The target was an N-acetyltransferase domain-containing protein from Streptomyces.

Target sequence: MTAMQTRHARPDDAAAVAGVHVRSWQVAFSGLVPQHYLDAMTPSREEPAWKTRIAAARWPALGVLVAETEAGIVGFAGFGPSEGIPAIAETGTLYAEPEVWGTGIGKQLMLATMATLERADYTQASNC

Starting nanobody, numbered sequentially along the chain: EVQLVESGGGLVQAGGSLRLSCVASGINLISSENAWYRQPPGNERDWVATIILVLTRYADSVKGRFTVSRDNAKNTLYLQMNSLEPEDTATYYCWDKMQYIWGQGTLVTVSS

Backbone model:
């Protein structure tokens, strides 16, 4: 059993986060959309946007958490305020490497996100 | 820098049509989950439509009248609005879920 820790994403995590994003989509949408859309996705194309997103964090109200093991980052969760209603938070994205689906990492990321949002003094939080 | 910029709003008579555009920079819309929301005057922002890859979903109030689409070469999201009703009057916003960013909005006014 490999230990997993959640932590704040750092800008240098952007390549790993982009990798989780692309690989999770390639598996999750297989058979649901034309394959050439999935085959064209690459982590390097997504990395700059993730670096910007991670760098823009304002903890604990807006940010990205990563799930990290000895093998590296295997998952992430992004969250922030609902638009137009800053007292309401949203958990916007949650993705993990396909190899760790069904191992509880998604639940651990969601729990860490909810704990973070409780410290941000939002009046409520919602899943998207 | 990551930006979403809406355009195409305006005044239109009931029964008319408009196409809204949302041009993205600094992100790739094909690799994201995007949505249109609208905020009627004096009301909260309501979900209108979502697109992820080629998959689309719509609020019941707009099904059959509105179509969300994306031009990947132009990195632009569209909302085609047909059979407009006065109840569709709102500021329309595009949203990128992966980057957690909104556009500035474009106003649509539907007169009877």
């Amino acid at each position: 059993m490999t230990a997993m820790q959640t932590r704040h994403a750092r800008p240098d995590d952007a390549a790993a986060v982009a990798g989780v994003h692309v690989r999770s989509w390639q598996v999750a949408f297989s058979g649901l959309v034309p394959q050439h859309y999935l085959d064209a996705m690459t982590p390097s194309r997504e990395e700059p946007a993730w670096k910007t997103r991670i760098a823009a964090a304002r903890w604990p109200a807006l940010g990205v958490l990563v799930a990290e093991t000895e093998a590296g980052i295997v998952g992430f969760a992004g969250f922030g305020p609902s638009e137009g209603i800053p007292a309401i938070a949203e958990t916007g994205t949650l993705y993990a490497e396909p190899e760790v689906w069904g191992t509880g990492i998604g639940k651990q990321l969601m729990l860490a996100t909810m704990a973070t949002l409780e410290r941000a003094d939002y009046t409520q939080a919602s899943n998207c | 820098e990551v930006q979403l910029v809406e355009s195409g709003g305006g005044l239109v008579q009931a029964g008319g049509s408009l196409r809204l555009s949302c041009v993205a920079s600094g992100i790739n819309l094909i690799s994201s989950e995007n949505a249109w929301y609208r905020q009627p005057p004096g009301n909260e922002r309501d979900w209108v439509a979502t697109i992820i890859l080629v998959l689309t979903r719509y609020a019941d109030s707009v099904k059959g009248r509105f179509t969300v689409s994306r031009d990947n070469a132009k990195n632009t999201l569209y909302l085609q609005m047909n059979s407009l009703e006065p109840e569709d009057t709102a500021t329309y916003y595009c949203w990128d879920k992966m980057q957690y960013i909104w556009g500035q909005g474009t106003l649509v006014t539907v007169s009877s």

All structures, and all judgments of whether a mutation helped or hurt binding, were computed rather than measured.

## Mutant 1

The binder received V to T at position 54 and M to L at position 98, and predicted binding was, in a word, better. In CDR2, T54 kept touching target Y37 and exchanged target V33 for P34. In CDR3, L98 retained methionine's contacts with target H21, W50, T93 and Y95, adding W25 and a backbone hydrogen bond to R53. The less flexible leucine may have suited this aromatic pocket, although neither mutation was tested alone. This mutant became the current lead.

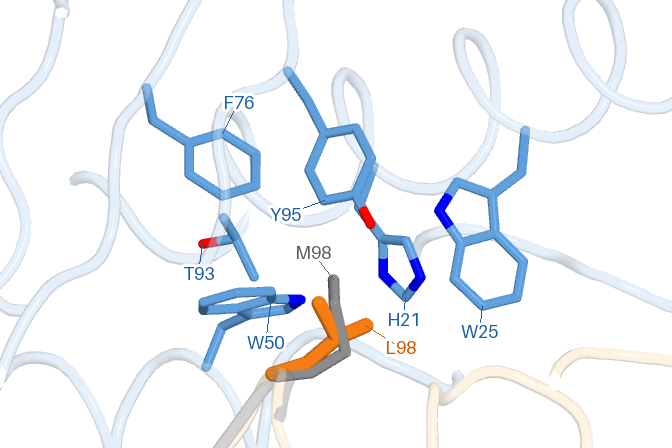
M to L at position 98, with the old side chain gray, the new one orange, and target H21, W25, W50, F76, T93 and Y95 blue. Here and below, any dashes link polar atoms that lie close in one sampled model; only those that persist from model to model count as bonds in the text.

## Mutant 2

For binding to the target, S to I at position 31 with L to I at position 98 was predicted to be detrimental. In CDR1, I31 gained contact with target V22, W25 and M41 but could not make serine's hydrogen bond to E46. Binder I98 kept only target W50 and Y95, perhaps because branching near the backbone fitted the pocket poorly. Both mutations were dropped.

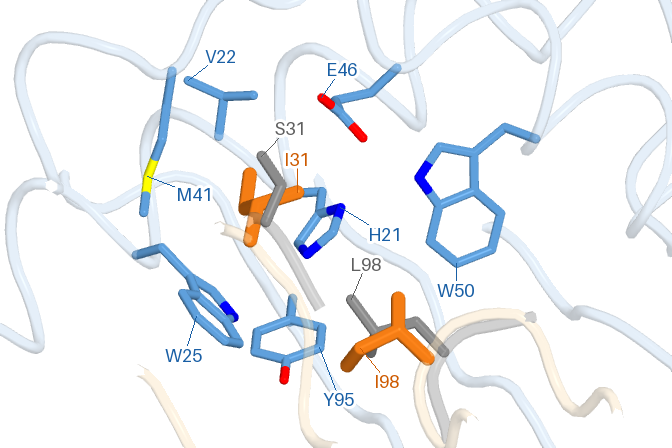
L to I at position 98 and S to I at position 31, with target H21, W25, E46, W50 and Y95.

## Mutant 3

The model indicated that I to L at position 30 with W to N at position 95 weakened the interface. Binder L30 still lay against target Y37. In CDR3, however, W95 had rested against and hydrogen-bonded to target E83, and the smaller asparagine found no lasting partner, a plausible source of the decline. The current lead stood.

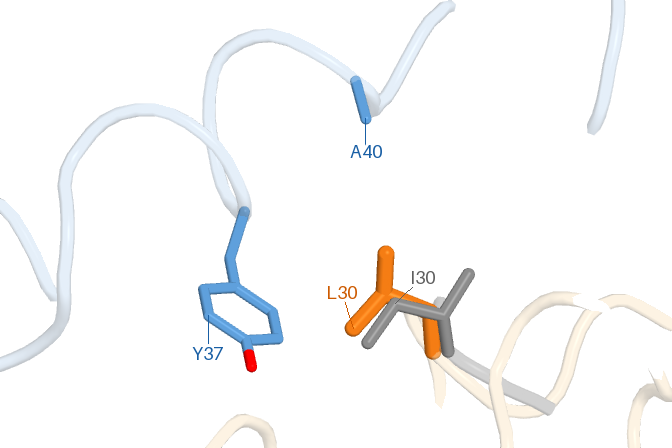
I to L at position 30, beside target Y37 and A40.

## Mutant 4

With N to D at position 28 and Q to F at position 99, predicted affinity diminished relative to the current lead. Binder D28 traded hydrogen bonds to target R45 and E46 for a salt bridge with R45, while F99 reached target W50 as well as A49. Binder S31 also lost its hold on target E46, so losses around that glutamate may have outweighed the gains. The pair was rejected.

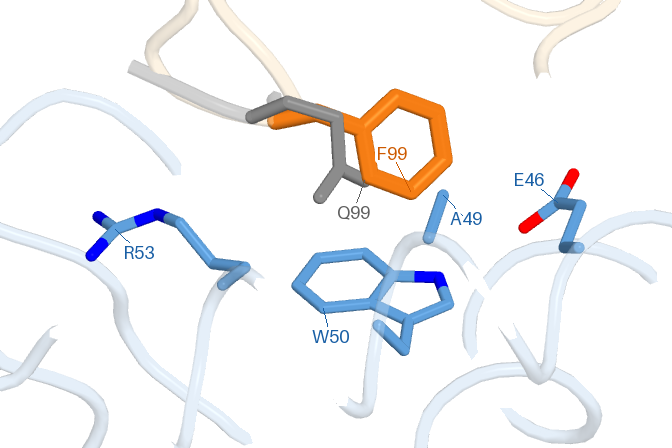
Q to F at position 99, with target E46, A49, W50 and R53.

## Mutant 5

Together, G to V at position 26 and I to G at position 101 weakened predicted affinity. Binder V26 settled against target A49, which glycine had only grazed, but binder V2 lost target T52 and binder N28 lost its bond to the target R45 backbone. Position 101 made no lasting contact in either form, so any effect there was probably indirect. Neither mutation was kept.

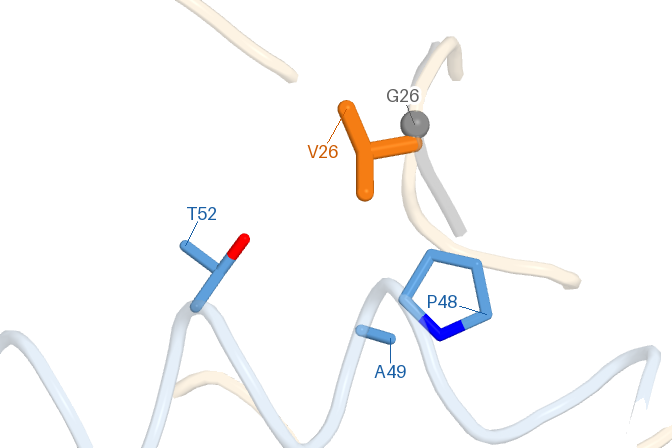
G to V at position 26, near target P48, A49 and T52.

## Mutant 6

This mutant combined S to Q at position 31, Q to F at position 99 and Y to R at position 100. Predicted affinity improved. The longer Q31 kept a hydrogen bond to target E46, added one to the T42 backbone and lay along M41 and R45. Binder F99 covered target E46, A49 and W50.

Binder R100 gave up tyrosine's contacts with target L62 and F79 and sat near the like-charged R53, but still bonded to the P81 backbone. Nearby, binder K97 gained a salt bridge to target E90. No single mutation could be credited, and all three entered the current lead.

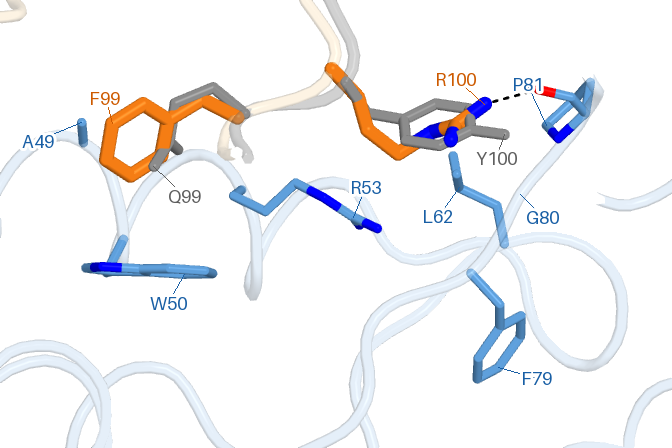
Y to R at position 100 and Q to F at position 99, with target A49, W50, R53, G80 and P81.

## Mutant 7

For N to Q at position 28 with R to G at position 100, the prediction was, in short, far worse. Binder N28 had hydrogen-bonded to target R45, and R100 had lain against target R53, G80 and P81. The mutant could not be placed reliably on the target, so its contacts offered no explanation. It was discarded.

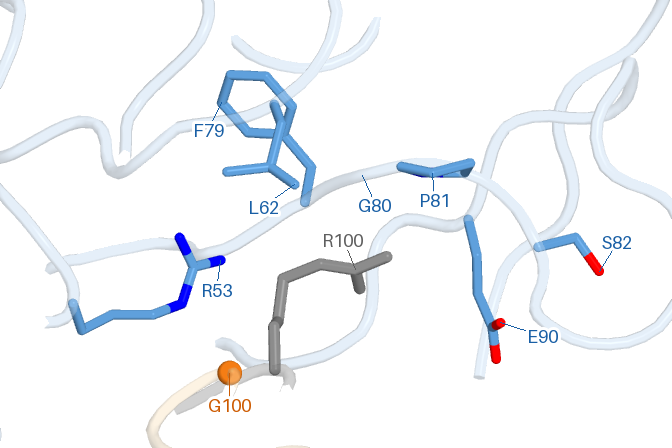
R to G at position 100, with target R53, F79, G80, P81 and E90.

## Mutant 8

N to D at position 28 with I to G at position 30 was computed to be beneficial for binding. Binder D28 replaced a hydrogen bond to target R45 with a salt bridge, and G30 replaced side-chain packing against target Y37 with a backbone hydrogen bond. Binder I27 and L53 gained contacts with target A49 and Y37, respectively.

D28 had also appeared in the unsuccessful mutant 4, so either its value depended on its neighbors or glycine supplied the gain. Both mutations joined the current lead.

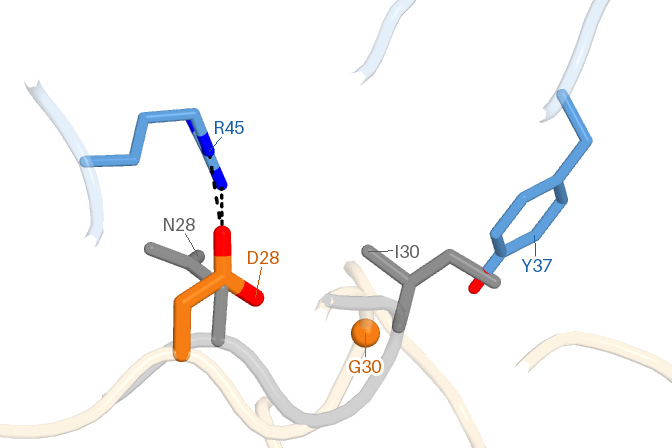
I to G at position 30 and N to D at position 28, with target Y37 and R45.

## Mutant 9

According to the model, I to G at position 52 with L to Y at position 53 greatly weakened the interface. Both original CDR2 side chains had rested on target W25 and F29, with leucine also reaching V33, Y37 and M41. No dependable binding arrangement emerged. Removing one side chain while enlarging the next may have spoiled a close hydrophobic fit, and the current lead was retained.

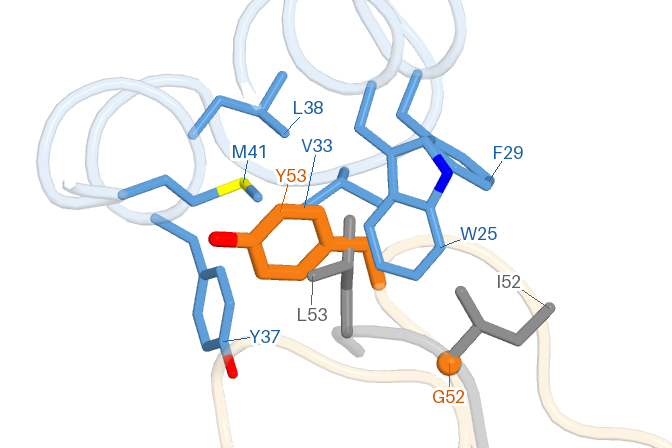
L to Y at position 53 and I to G at position 52, overlaid on the earlier design's pose, with target W25, F29, V33 and Y37.

## Mutant 10

After L to G at position 55, L to F at position 98 and R to K at position 100, predicted affinity fell far below that of the current lead. The mutations altered side chains that had met the target at F29 and V33, at H21 and W50, and around P81. With no trustworthy structure of the complex, the cause remained unresolved. None was carried forward.

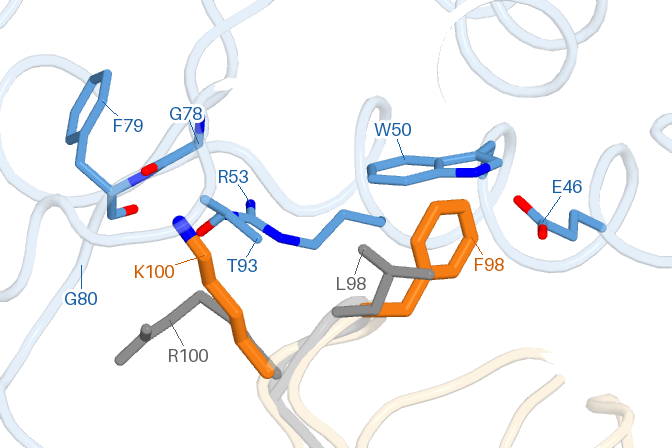
R to K at position 100 and L to F at position 98, overlaid on the earlier design's pose, with target W50, R53, F79 and T93.

## Mutant 11

S to P at position 32 with L to Q at position 55 was expected to lower affinity. Binder P32 made firmer contact with target W25, but polar Q55 left the hydrophobic target residues F29 and V33. The backbone hydrogen bond to target Y37 also moved from binder G30 to L29. The lost leucine packing was a likely cost, and the mutant was set aside.

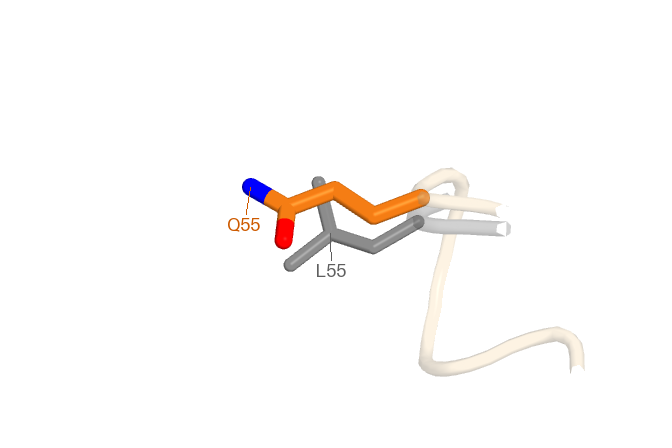
L to Q at position 55, with the old binder overlaid on the new pose and no target residue near enough to draw.

## Mutant 12

The mutations were I to E at position 52 and L to F at position 98. Predicted affinity worsened sharply, and the binder's placement became uncertain. Glutamate put a charge where isoleucine had met target W25 and F29, while phenylalanine added bulk where leucine had met target H21 and W50. Either could have been responsible, and neither was kept.

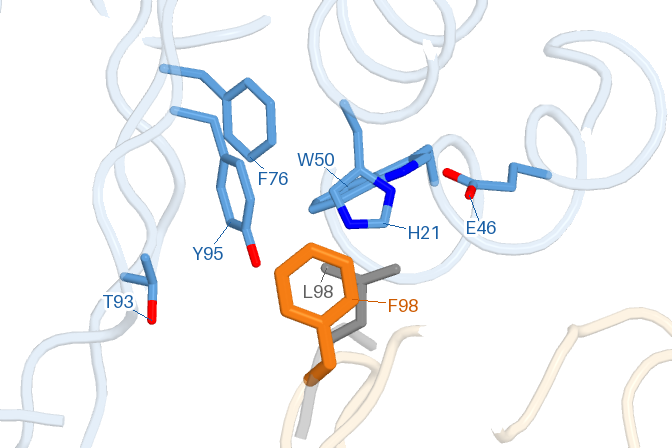
L to F at position 98, with target H21, W50, F76, T93 and Y95.

## Mutant 13

Put in one word, the prediction for Q to N at position 31 with R to L at position 100 was worse. The shorter N31 still bonded to target E46 but no longer reached T42 or R45. Binder L100 shifted to target F79, E90 and G92, losing the bond to the P81 backbone. Removing the positive charge beside target R53 apparently did not compensate, and the current lead stood.

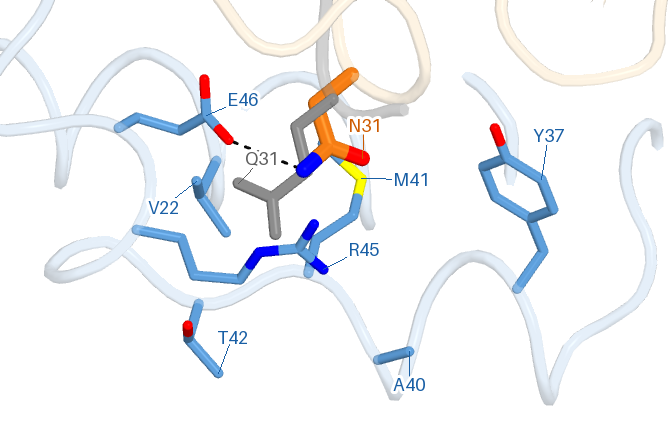
Q to N at position 31, with target M41, T42, R45 and E46.

## Mutant 14

I to V at position 52, K to H at position 97 and F to L at position 99 were jointly detrimental to predicted binding. Binder V52 kept target W25 and F29, and L99 exchanged target E46 for R53. Histidine, shorter than lysine and mostly uncharged, lost the salt bridge to target E90. Binder R100 took over that bridge but stopped packing against target R53 and G80, possibly a poor exchange. The mutant was rejected.

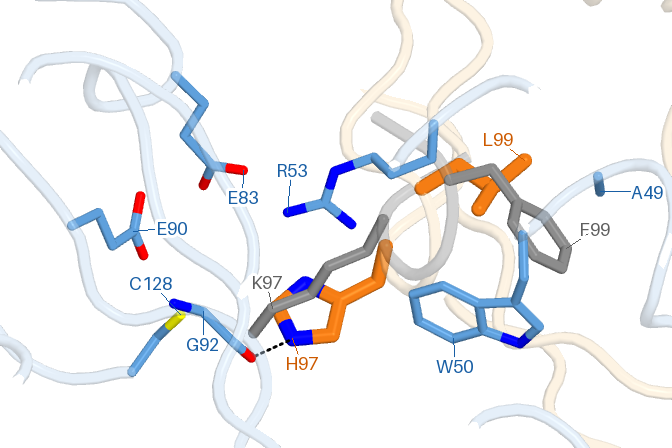
F to L at position 99 and K to H at position 97, with target A49, W50, R53, E90 and G92.

## Mutant 15

In the model, T to L at position 54, L to R at position 98 and F to L at position 99 severely weakened the interface. Binder L54 kept threonine's partners, but R98 left target H21 and formed a salt bridge with E46, while binder L99 lost target E46 and W50. The new charge pair probably could not repay the disturbed hydrophobic packing. All three were dropped.

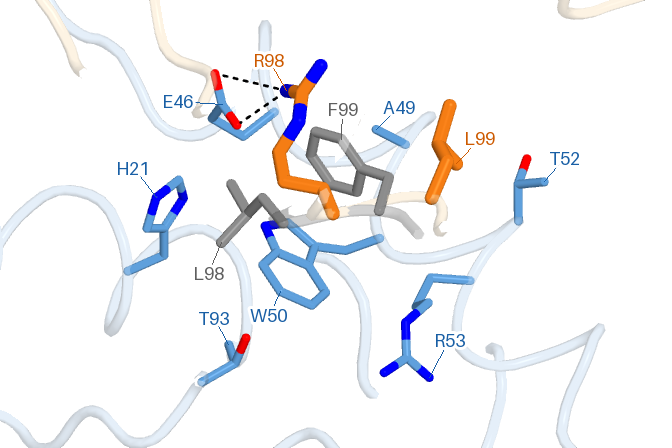
L to R at position 98 and F to L at position 99, with target H21, E46, A49, W50 and R53.

## Mutant 16

With Q to I at position 31, S to F at position 32 and R to S at position 100, computed affinity was greatly diminished versus the current lead. Binder I31 lost the hydrogen bonds to target T42 and E46, and S100 touched only target E90. The bulky F32 met target H21, A49, W50 and R53, perhaps contributing to a shift of the binder on the target. The mutant was discarded.

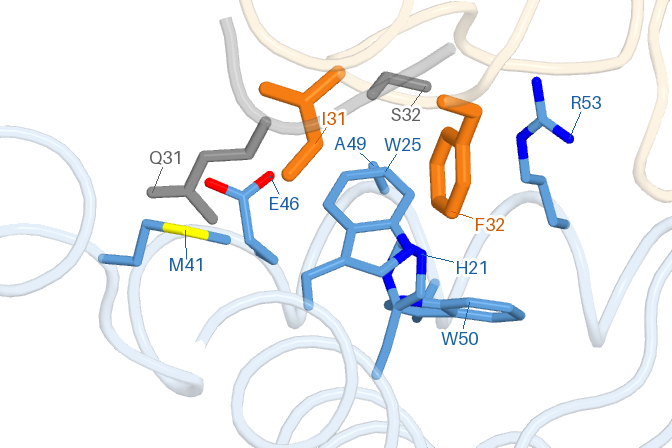
Q to I at position 31 and S to F at position 32, with target H21, W25, E46, W50 and R53.

## Mutant 17

G to F at position 26, L to I at position 53 and L to Y at position 98 sharply reduced predicted affinity. Binder F26 only brushed the target, and I53 kept leucine's partners. Binder Y98 added contacts, including hydrogen bonds to target W25 and Y95, yet binder G30 and R70 lost their bonds to target Y37. Accommodating the larger rings may have loosened the interface elsewhere. The current lead was unchanged.

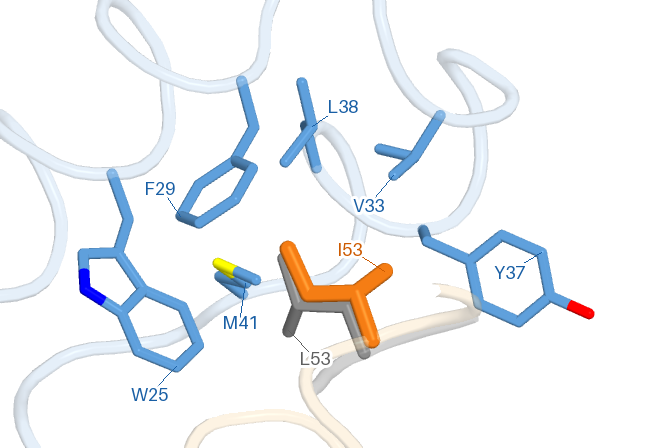
L to I at position 53, with target W25, F29, V33, Y37 and M41.

## Mutant 18

This mutant carried K to L at position 97 and L to M at position 98. Modelled affinity worsened. The restored M98 kept target H21 and W50 and added W25, whereas uncharged L97 could not pair with target E90. The lost salt bridge was the likelier cause, and neither mutation was adopted.

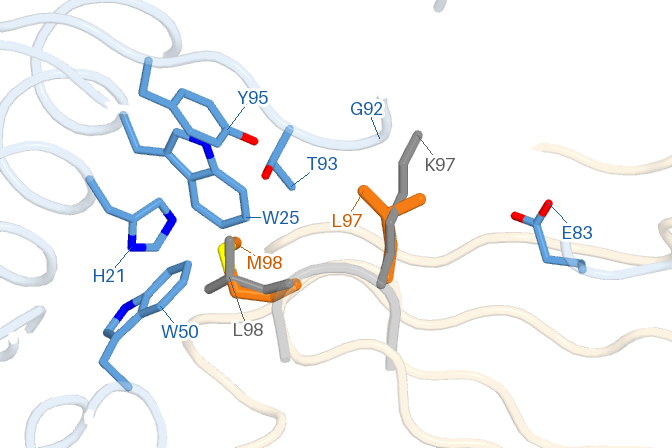
L to M at position 98 and K to L at position 97, with target H21, W25, W50, E83 and G92.

## What the predictions favored

The best design was mutant 8, predicted to bind far better than the starting nanobody. It had accumulated D28, G30, Q31, T54, L98, F99 and R100.

Final sequence: EVQLVESGGGLVQAGGSLRLSCVASGIDLGQSENAWYRQPPGNERDWVATIILTLTRYADSVKGRFTVSRDNAKNTLYLQMNSLEPEDTATYYCWDKLFRIWGQGTLVTVSS

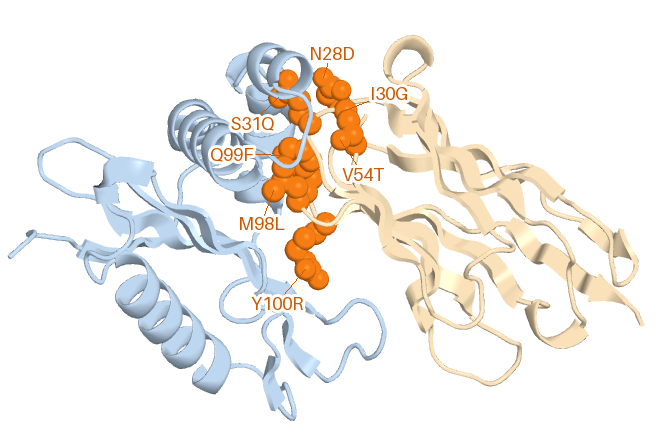
The final complex, with the target pale blue, the binder pale orange and side chains that differ from the start as orange spheres.

Because mutations always came in groups, preferences at single positions remained inferences. In CDR1, the predictions favored polar contacts: an acid at position 28 for target R45, glycine at 30 with its backbone bonded to target Y37, and a long amide at 31 reaching target T42 and E46. In CDR2, they favored aliphatic side chains at 52, 53 and 55 over the target patch of W25, F29 and V33, with threonine at 54 beside target P34.

In CDR3, they favored leucine at 98 against target H21 and W50, and phenylalanine at 99 over target A49 and W50. Around this core, tryptophan at 95 served target E83, lysine at 97 paired with target E90, and arginine at 100 bonded to the target P81 backbone.

The predictions disfavored designs with glycine or polar residues at 52 or 55, aromatic, charged or beta-branched residues at 98, isoleucine at 31, or no positive charge at 97. Added contacts alone did not make a better design, especially when they came at the expense of established packing and hydrogen bonds.